The target was protoporphyrinogen oxidase from the Terrabacteria group, possibly just one domain of it: MSHYFINDESLKDELKKISVNIKNQKYEFLTNSGVFSKEGLDFGSRLLIETIKNDNFSRIADVGCGYGPIGIVLAKENPESTVWMYDINERAIKLAETNAELNQVKNVKIKENDALDNVKEKFDLVVTNPPIRAGKKIVFKIYEQAYERLEENGSFYCVIQKKQGAPSSFEKLSELFSTCEIVAKLKGYWIIFAKK

The starting design was a minibinder of 90 residues: NEELKKQIAITTGIIRTYKAQSEAIVAQIDAALERRDEVEASDEGSDEEKQAEIEALGKLKVALVDAYFFVQDLWEAAVKRKRELIAALQ

Computed backbone of the complex, before any changes:
Amino acid sequence: MSHYFINDESLKDELKKISVNIKNQKYEFLTNSGVFSKEGLDFGSRLLIETIKNDNFSRIADVGCGYGPIGIVLAKENPESTVWMYDINERAIKLAETNAELNQVKNVKIKENDALDNVKEKFDLVVTNPPIRAGKKIVFKIYEQAYERLEENGSFYCVIQKKQGAPSSFEKLSELFSTCEIVAKLKGYWIIFAKK
Amino acid sequence: NEELKKQIAITTGIIRTYKAQSEAIVAQIDAALERRDEVEASDEGSDEEKQAEIEALGKLKVALVDAYFFVQDLWEAAVKRKRELIAALQ
């Protein structure tokens, strides 16, 4: 009995709701207790969302979507597109599904998946805030798979902290893509843009 | 003080009730998601029937999220009250 102790002053798997405004649109997201900015949304994800230039994207992939902020915002901003959202973590996928409902976003396909393993769809945009703690091998796997799944002239964006290997990501992406640029640097975060 | 101790015990029970309710609500949200996956994967039912159930599950999830935060606010208030009662003992 006492071994399954319930701490009366905490909730197990406590949900938090954050409210953010992005480009004059309000969003609400459920997240677990975790690290995020004082603005409620993780700074890297916000910077990535605000940096991506609209280019009439029709098939978008958000790889490592977490609770879904990037994919859901892209889906809301691109109502005629389809946004595929992938994460290996089942709990993250459940949050992302609920968050799509909360923001009245229907043009998403949310799936538990290891990076883009066995994905047959082609995309004109791939975005990622990759799981840096999974290691360089996993992050570079995402870049290689993104390149493979992009159509010719398809666009890629990612956000990486300088201290977490943004320069090596830039070097790797420059080897894979015909165009590769750093399009924003702010608070130690780099937004890297690449084109197939 | 015997009255303070009684109120701490009552408030502890209230906290445990809200905690159980919040956990039940999360379980219902998860169940609605699992049912949605089952409906999408099923070969049974018309596309119209499947879409209607998926829409109903979406509305249910939104209502459950609202209920979750209503209960969480009550839980937080009860935890704060318990802390005040304990501080009043000494």

The site ran from the target's Tyr4 through an acidic helical patch at Asp8 and Glu9, a loop around Leu11, and strands carrying Leu15, Lys17 and Leu30, to a helix bearing Lys94, Glu97, Thr98, Glu101 and Leu102. The binder laid two helices across this surface.

Nothing here was measured: every structure and every outcome is a computed prediction. Each mutant was made from the best design so far, called the template, and compared with it.

With tyrosine in place of Arg36, on the binder's first helix, predicted binding got worse. The arginine had only grazed the target's Glu97 and Glu101, yet the mutant could not be placed on the target with confidence. A positive charge near those acidic side chains may have helped even without close contact. Arg36 stayed.

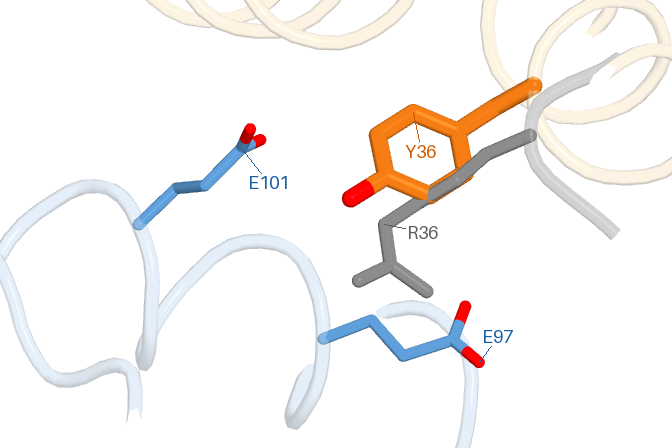
Tyrosine in place of the binder's Arg36, with the old side chain gray, the new one orange, and the target's Glu97 and Glu101 blue. The close-ups each come from a single predicted structure, whose polar contacts are dashed; the discussion ignores those that don't recur across predictions.

Phenylalanine in place of Glu23, also on the first helix, made modelled binding weaker. The glutamate had brushed the target's Lys12, and no reliable pose emerged without it. An oily ring was probably a poor match for this charged loop, and the template was kept.

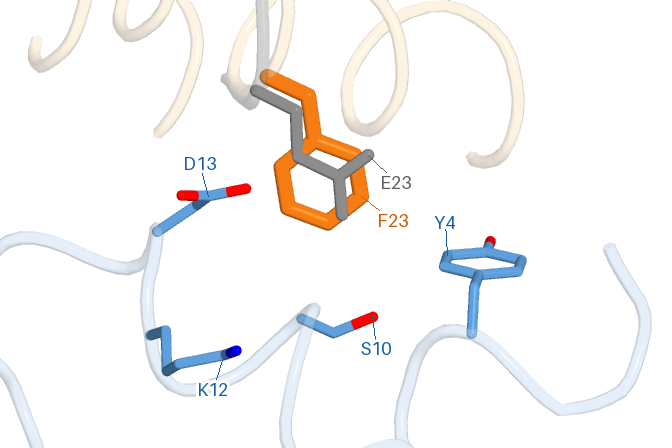
Phenylalanine in place of the binder's Glu23, with the target's Tyr4, Ser10, Lys12 and Asp13.

The next mutant had proline in place of Asp66, on the second helix. It was predicted to bind more weakly than the template. The aspartate had made only glancing contact with the target's Lys17, but the mutant's placement became uncertain. Proline lacks the backbone hydrogen that a helix relies on, so it may have distorted this part of the binder. It was dropped.

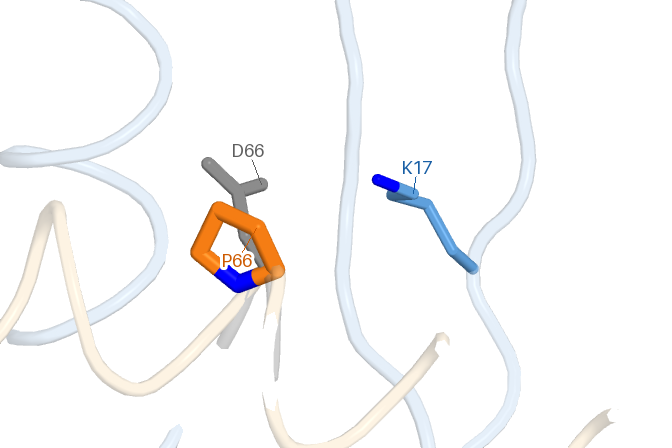
Proline in place of the binder's Asp66, laid onto the template's pose, with the target's Lys17.

When it came to phenylalanine in place of Ser22, on the first helix, computed binding got worse. The serine had sat just within reach of the target's Leu11, and the mutant had no dependable pose. A ring beside a leucine can pack well, but there may have been too little room here. The serine remained.

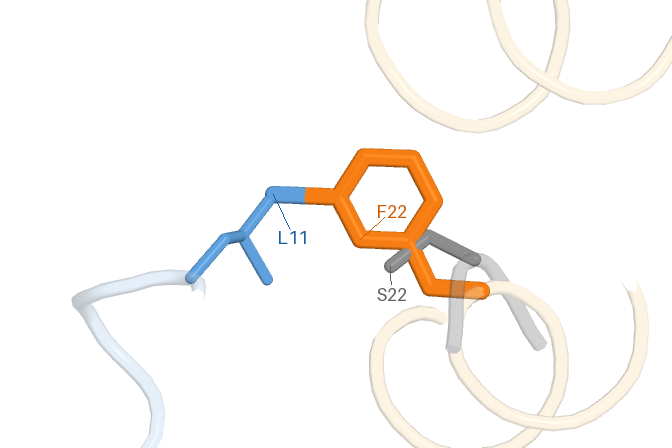
Phenylalanine in place of the binder's Ser22, with the target's Leu11.

Asparagine in place of Asp37, on the first helix, made predicted binding stronger. The aspartate had held its negative charge close to the target's Glu97, whereas the similarly sized, neutral asparagine made no lasting contact. Relief of repulsion was the likely benefit. Elsewhere, the binder's Lys82 gained a salt bridge to the target's Asp8, while its Lys61 lost one to the target's Glu101. This mutant became the template.

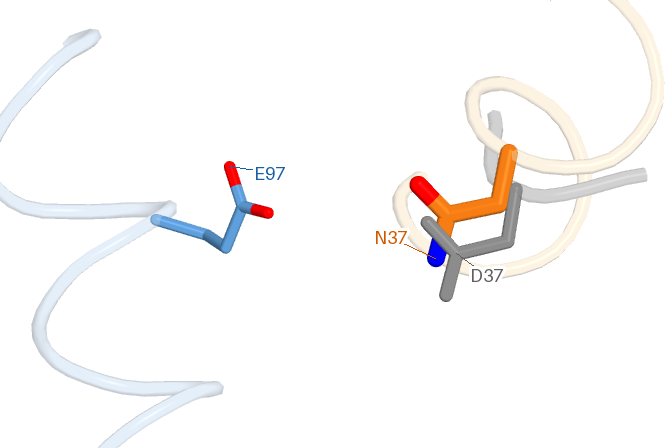
Asparagine in place of the binder's Asp37, with the target's Glu97.

A double mutant on the second helix had lysine in place of Val62 and tryptophan in place of Lys82. It was expected to bind far more weakly than the template. The valine had rested against the target's Glu101 and Leu102, while the original lysine had touched the target's Tyr4 and paired with its Asp8. The mutant gave no trustworthy pose. Putting charge on a hydrophobic contact or trading a salt bridge for bulk could each have hurt, and neither replacement was kept.

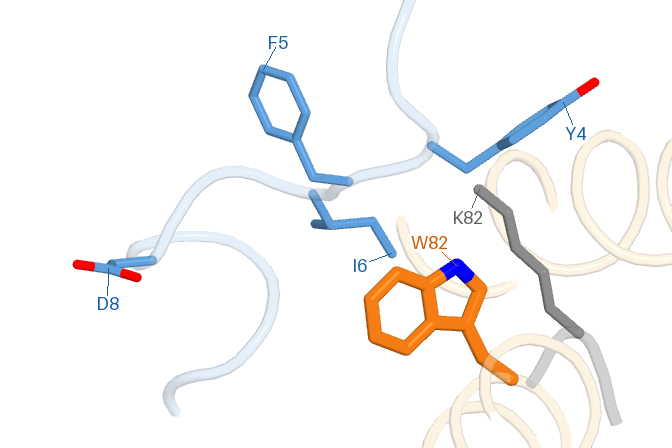
Tryptophan in place of the binder's Lys82, with the target's Tyr4, Phe5, Ile6 and Asp8.

With lysine in place of Arg16 and tryptophan in place of Asp30, both on the first helix, modelled binding stayed about where it was. The old residues had formed salt bridges with the target's Asp8 and Lys94, respectively, and the new ones simply leaned on those partners. The binder's Lys61 regained its bridge to the target's Glu101. Gains and losses may have cancelled, or these bridges may have been worth little. The template did not change.

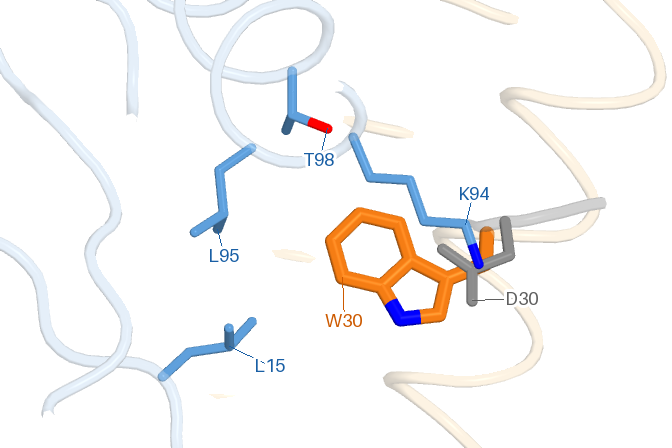
Tryptophan in place of the binder's Asp30, with the target's Leu15, Lys94, Leu95 and Thr98.

Glutamine in place of Lys19, together with isoleucine in place of Val26, made computed binding stronger. Both sat on the first helix. Like the lysine, the glutamine hydrogen-bonded to the target's backbone at Asn7 and Ser10 and lay against its Leu11. The valine had lacked a consistent partner, but isoleucine, a carbon larger, reached the target's Asp13 and Leu15. That added packing was a plausible cause, although neither replacement was tried alone. Both were carried forward.

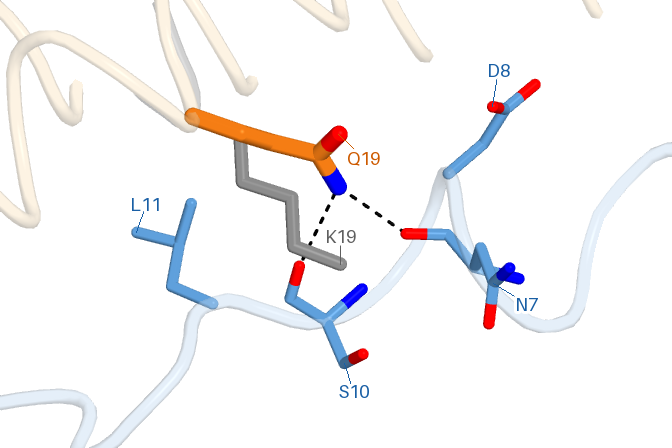
Glutamine in place of the binder's Lys19, with the target's Asn7, Asp8, Ser10 and Leu11.

Next came arginine in place of the new Gln19. This binder was predicted to bind more weakly than the template. Arginine still touched the target's Leu11 but lost the backbone hydrogen bonds to its Asn7 and Ser10, and the binder's Trp75 lost its bond to the target's Asp8 backbone. Since lysine and glutamine had both fitted, arginine's broad tip seemed a likelier problem than its charge. Gln19 stayed.

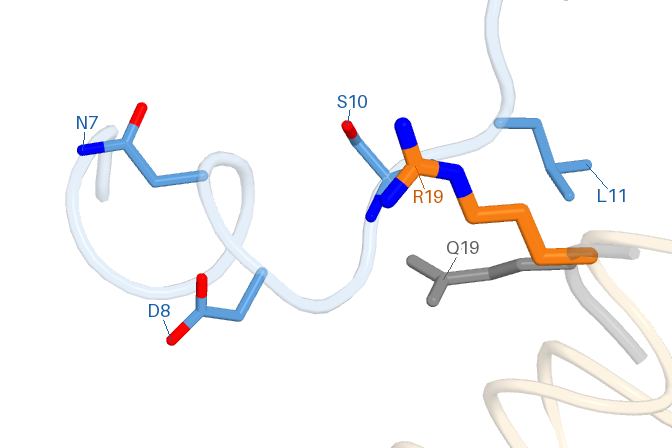
Arginine in place of the binder's Gln19, with the target's Asn7, Asp8, Ser10 and Leu11.

As for tyrosine in place of the binder's Glu23, predicted binding got worse. Tyrosine preserved the glutamate's contact with the target's Lys12 and even added a hydrogen bond to that residue's backbone. However, the binder's Arg16 lost its salt bridge to the target's Asp8, its Gln72 came off the target's Leu11, and its Glu76 sat near the like-charged target residue Glu14. As with phenylalanine, a ring here may have unsettled the wider fit, and it was not kept.

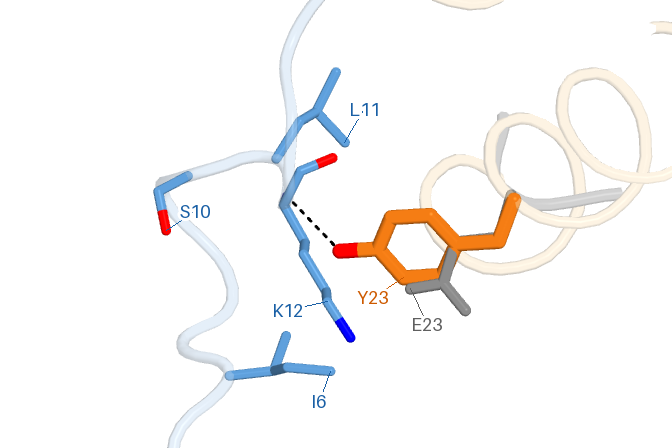
Tyrosine in place of the binder's Glu23, with the target's Ile6, Ser10, Leu11 and Lys12.

Glutamate in place of Phe69, on the second helix, made modelled binding much weaker. The ring had nestled among the target's Leu15, Lys16, Lys17 and Leu30, and without it no convincing complex appeared. Leucines and the hydrocarbon stems of lysines offer a greasy surface, where burying a carboxylate would probably be costly. Phe69 was retained.

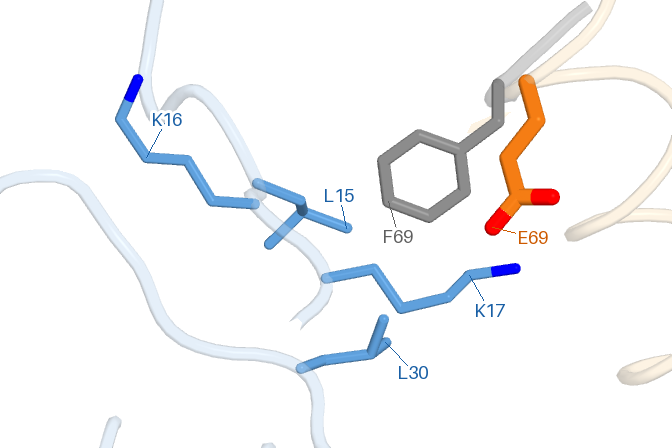
Glutamate in place of the binder's Phe69, laid onto the template's pose, with the target's Leu15, Lys16, Lys17 and Leu30.

Another mutant carried tyrosine in place of the binder's Val62. It was expected to bind far more weakly than the template. Valine had fitted against the target's Glu101 and Leu102, whereas the tyrosine mutant could not be positioned reliably. This suggested a snug spot for a small hydrophobic side chain, consistent with the earlier double mutant that put lysine here. Val62 stayed.

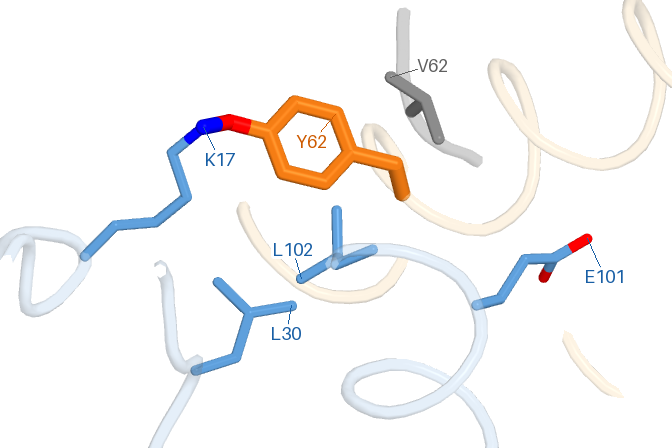
Tyrosine in place of the binder's Val62, with the target's Lys17, Leu30, Glu101 and Leu102.

With valine in place of Lys61, on the second helix, computed binding got better. In the template, the lysine had lain against the target's Glu101 without forming a salt bridge. Valine kept that contact and added the target's Thr98. The binder's Glu34 and Arg36 gained salt bridges to the target's Lys94 and Glu101, respectively, and its Asn37 gained a hydrogen bond to the target's Glu97. In exchange, the binder's Arg16 lost its bridge to the target's Asp8, and its Leu33 left the target's Lys94. The shorter side chain may have let the binder settle more closely against this helix. This became the template.

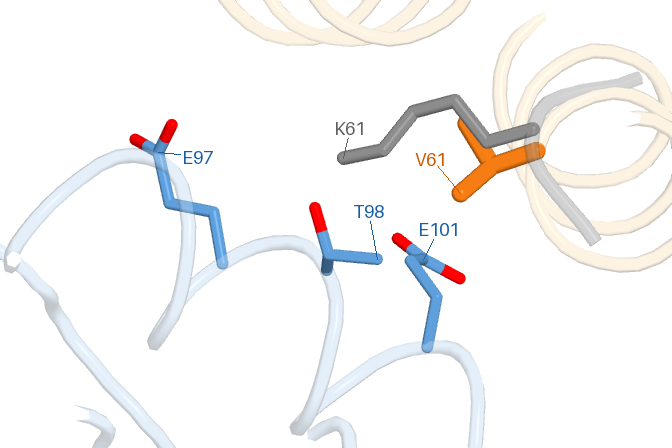
Valine in place of the binder's Lys61, with the target's Glu97, Thr98 and Glu101.

Tyrosine in place of the binder's Lys82 made predicted binding weaker. The salt bridge to the target's Asp8 gave way to packing against its Phe5, Ile6 and Leu11, plus a hydrogen bond to the Ile6 backbone. The pose shifted, bringing the binder's Ala9 and Thr12 onto the target's Tyr4. Meanwhile, the binder's Ile15 left the target's Asp8, and its Gln19 lost its hydrogen bonds to the target's backbone. The new contacts apparently did not repay those losses, and Lys82 remained.

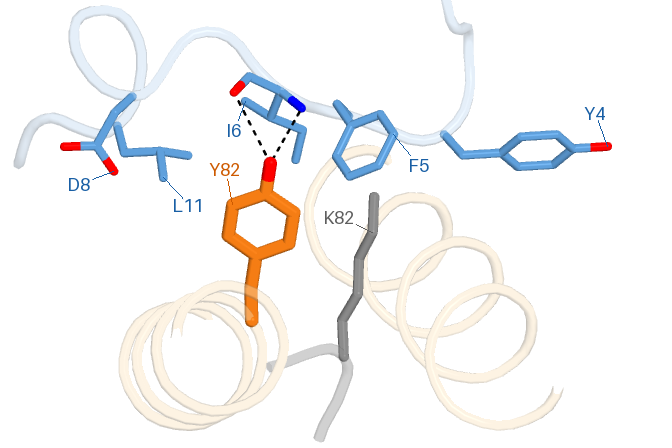
Tyrosine in place of the binder's Lys82, with the target's Tyr4, Phe5, Ile6, Asp8 and Leu11.

Then came methionine in place of Gly58, on the second helix. This binder was modelled as binding much more weakly than the template. Glycine had scarcely met the target's Glu101, and the mutant's position on the target was left in doubt. Having no side chain may have been what allowed a close approach, and the glycine was kept.

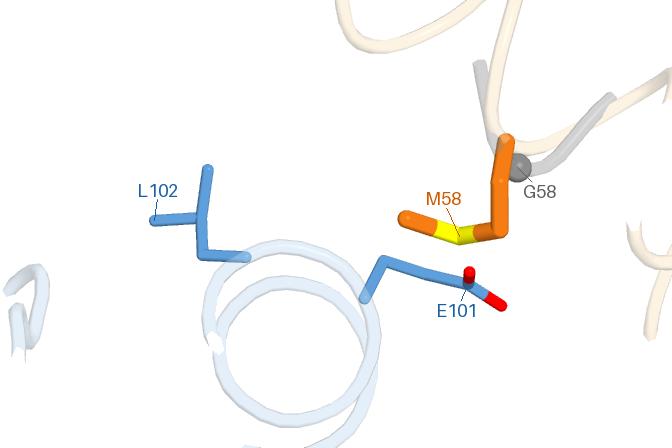
Methionine in place of the binder's Gly58, laid onto the template's pose, with the target's Glu101 and Leu102.

When the binder had isoleucine in place of Glu23 and arginine in place of Phe69, predicted binding got far worse. The glutamate had touched the target's Lys12, and the ring had covered its Leu15, Lys16, Lys17 and Leu30. No credible pose was found for the mutant. Both positions had resisted earlier changes, so either replacement could have contributed, although a charge on the hydrophobic patch was a natural suspect. Neither was kept.

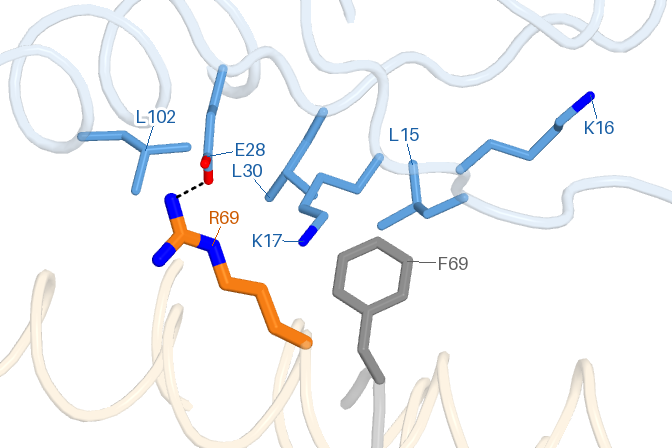
Arginine in place of the binder's Phe69, with the target's Leu15, Lys16, Lys17, Glu28, Leu30 and Leu102.

The best design overall carried Gln19, Ile26, Asn37 and Val61. Its interface was modelled with confidence, and it was predicted to bind far better than the starting design: NEELKKQIAITTGIIRTYQAQSEAIIAQIDAALERRNEVEASDEGSDEEKQAEIEALGKLVVALVDAYFFVQDLWEAAVKRKRELIAALQ

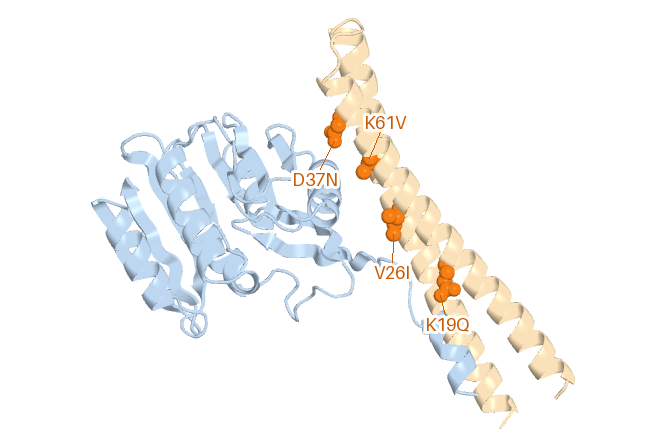
The whole final complex, with the target pale blue, the binder pale orange, and side chains that differ from the start as orange spheres.

The predictions favored a hydrophobic center of carefully matched size. The binder's aromatic Phe69 covered the target's Leu15 and Leu30, joined by its Ile26 and the untested Val65 and Tyr68. Facing the target's helix from Thr98 to Leu102, small binder residues did best: Gly58, Val61 and Val62. The largest predicted losses came in mutants with bulk at binder position 58 or 62, or a charge at 69.

Around that center, they favored polar side chains that fitted their partners. The binder's Gln19 and Trp75 hydrogen-bonded to the target's backbone between Asn7 and Ser10. Its positive Arg36, Lys82 and Arg83 met the target's Glu101, Asp8 and Glu9, and a neutral amide at binder position 37 suited the target's Glu97 better than an acid did. They argued against arginine at binder position 19, proline at 66, and aromatic rings at 22, 23, 36 and 82, even where a ring made new contacts of its own.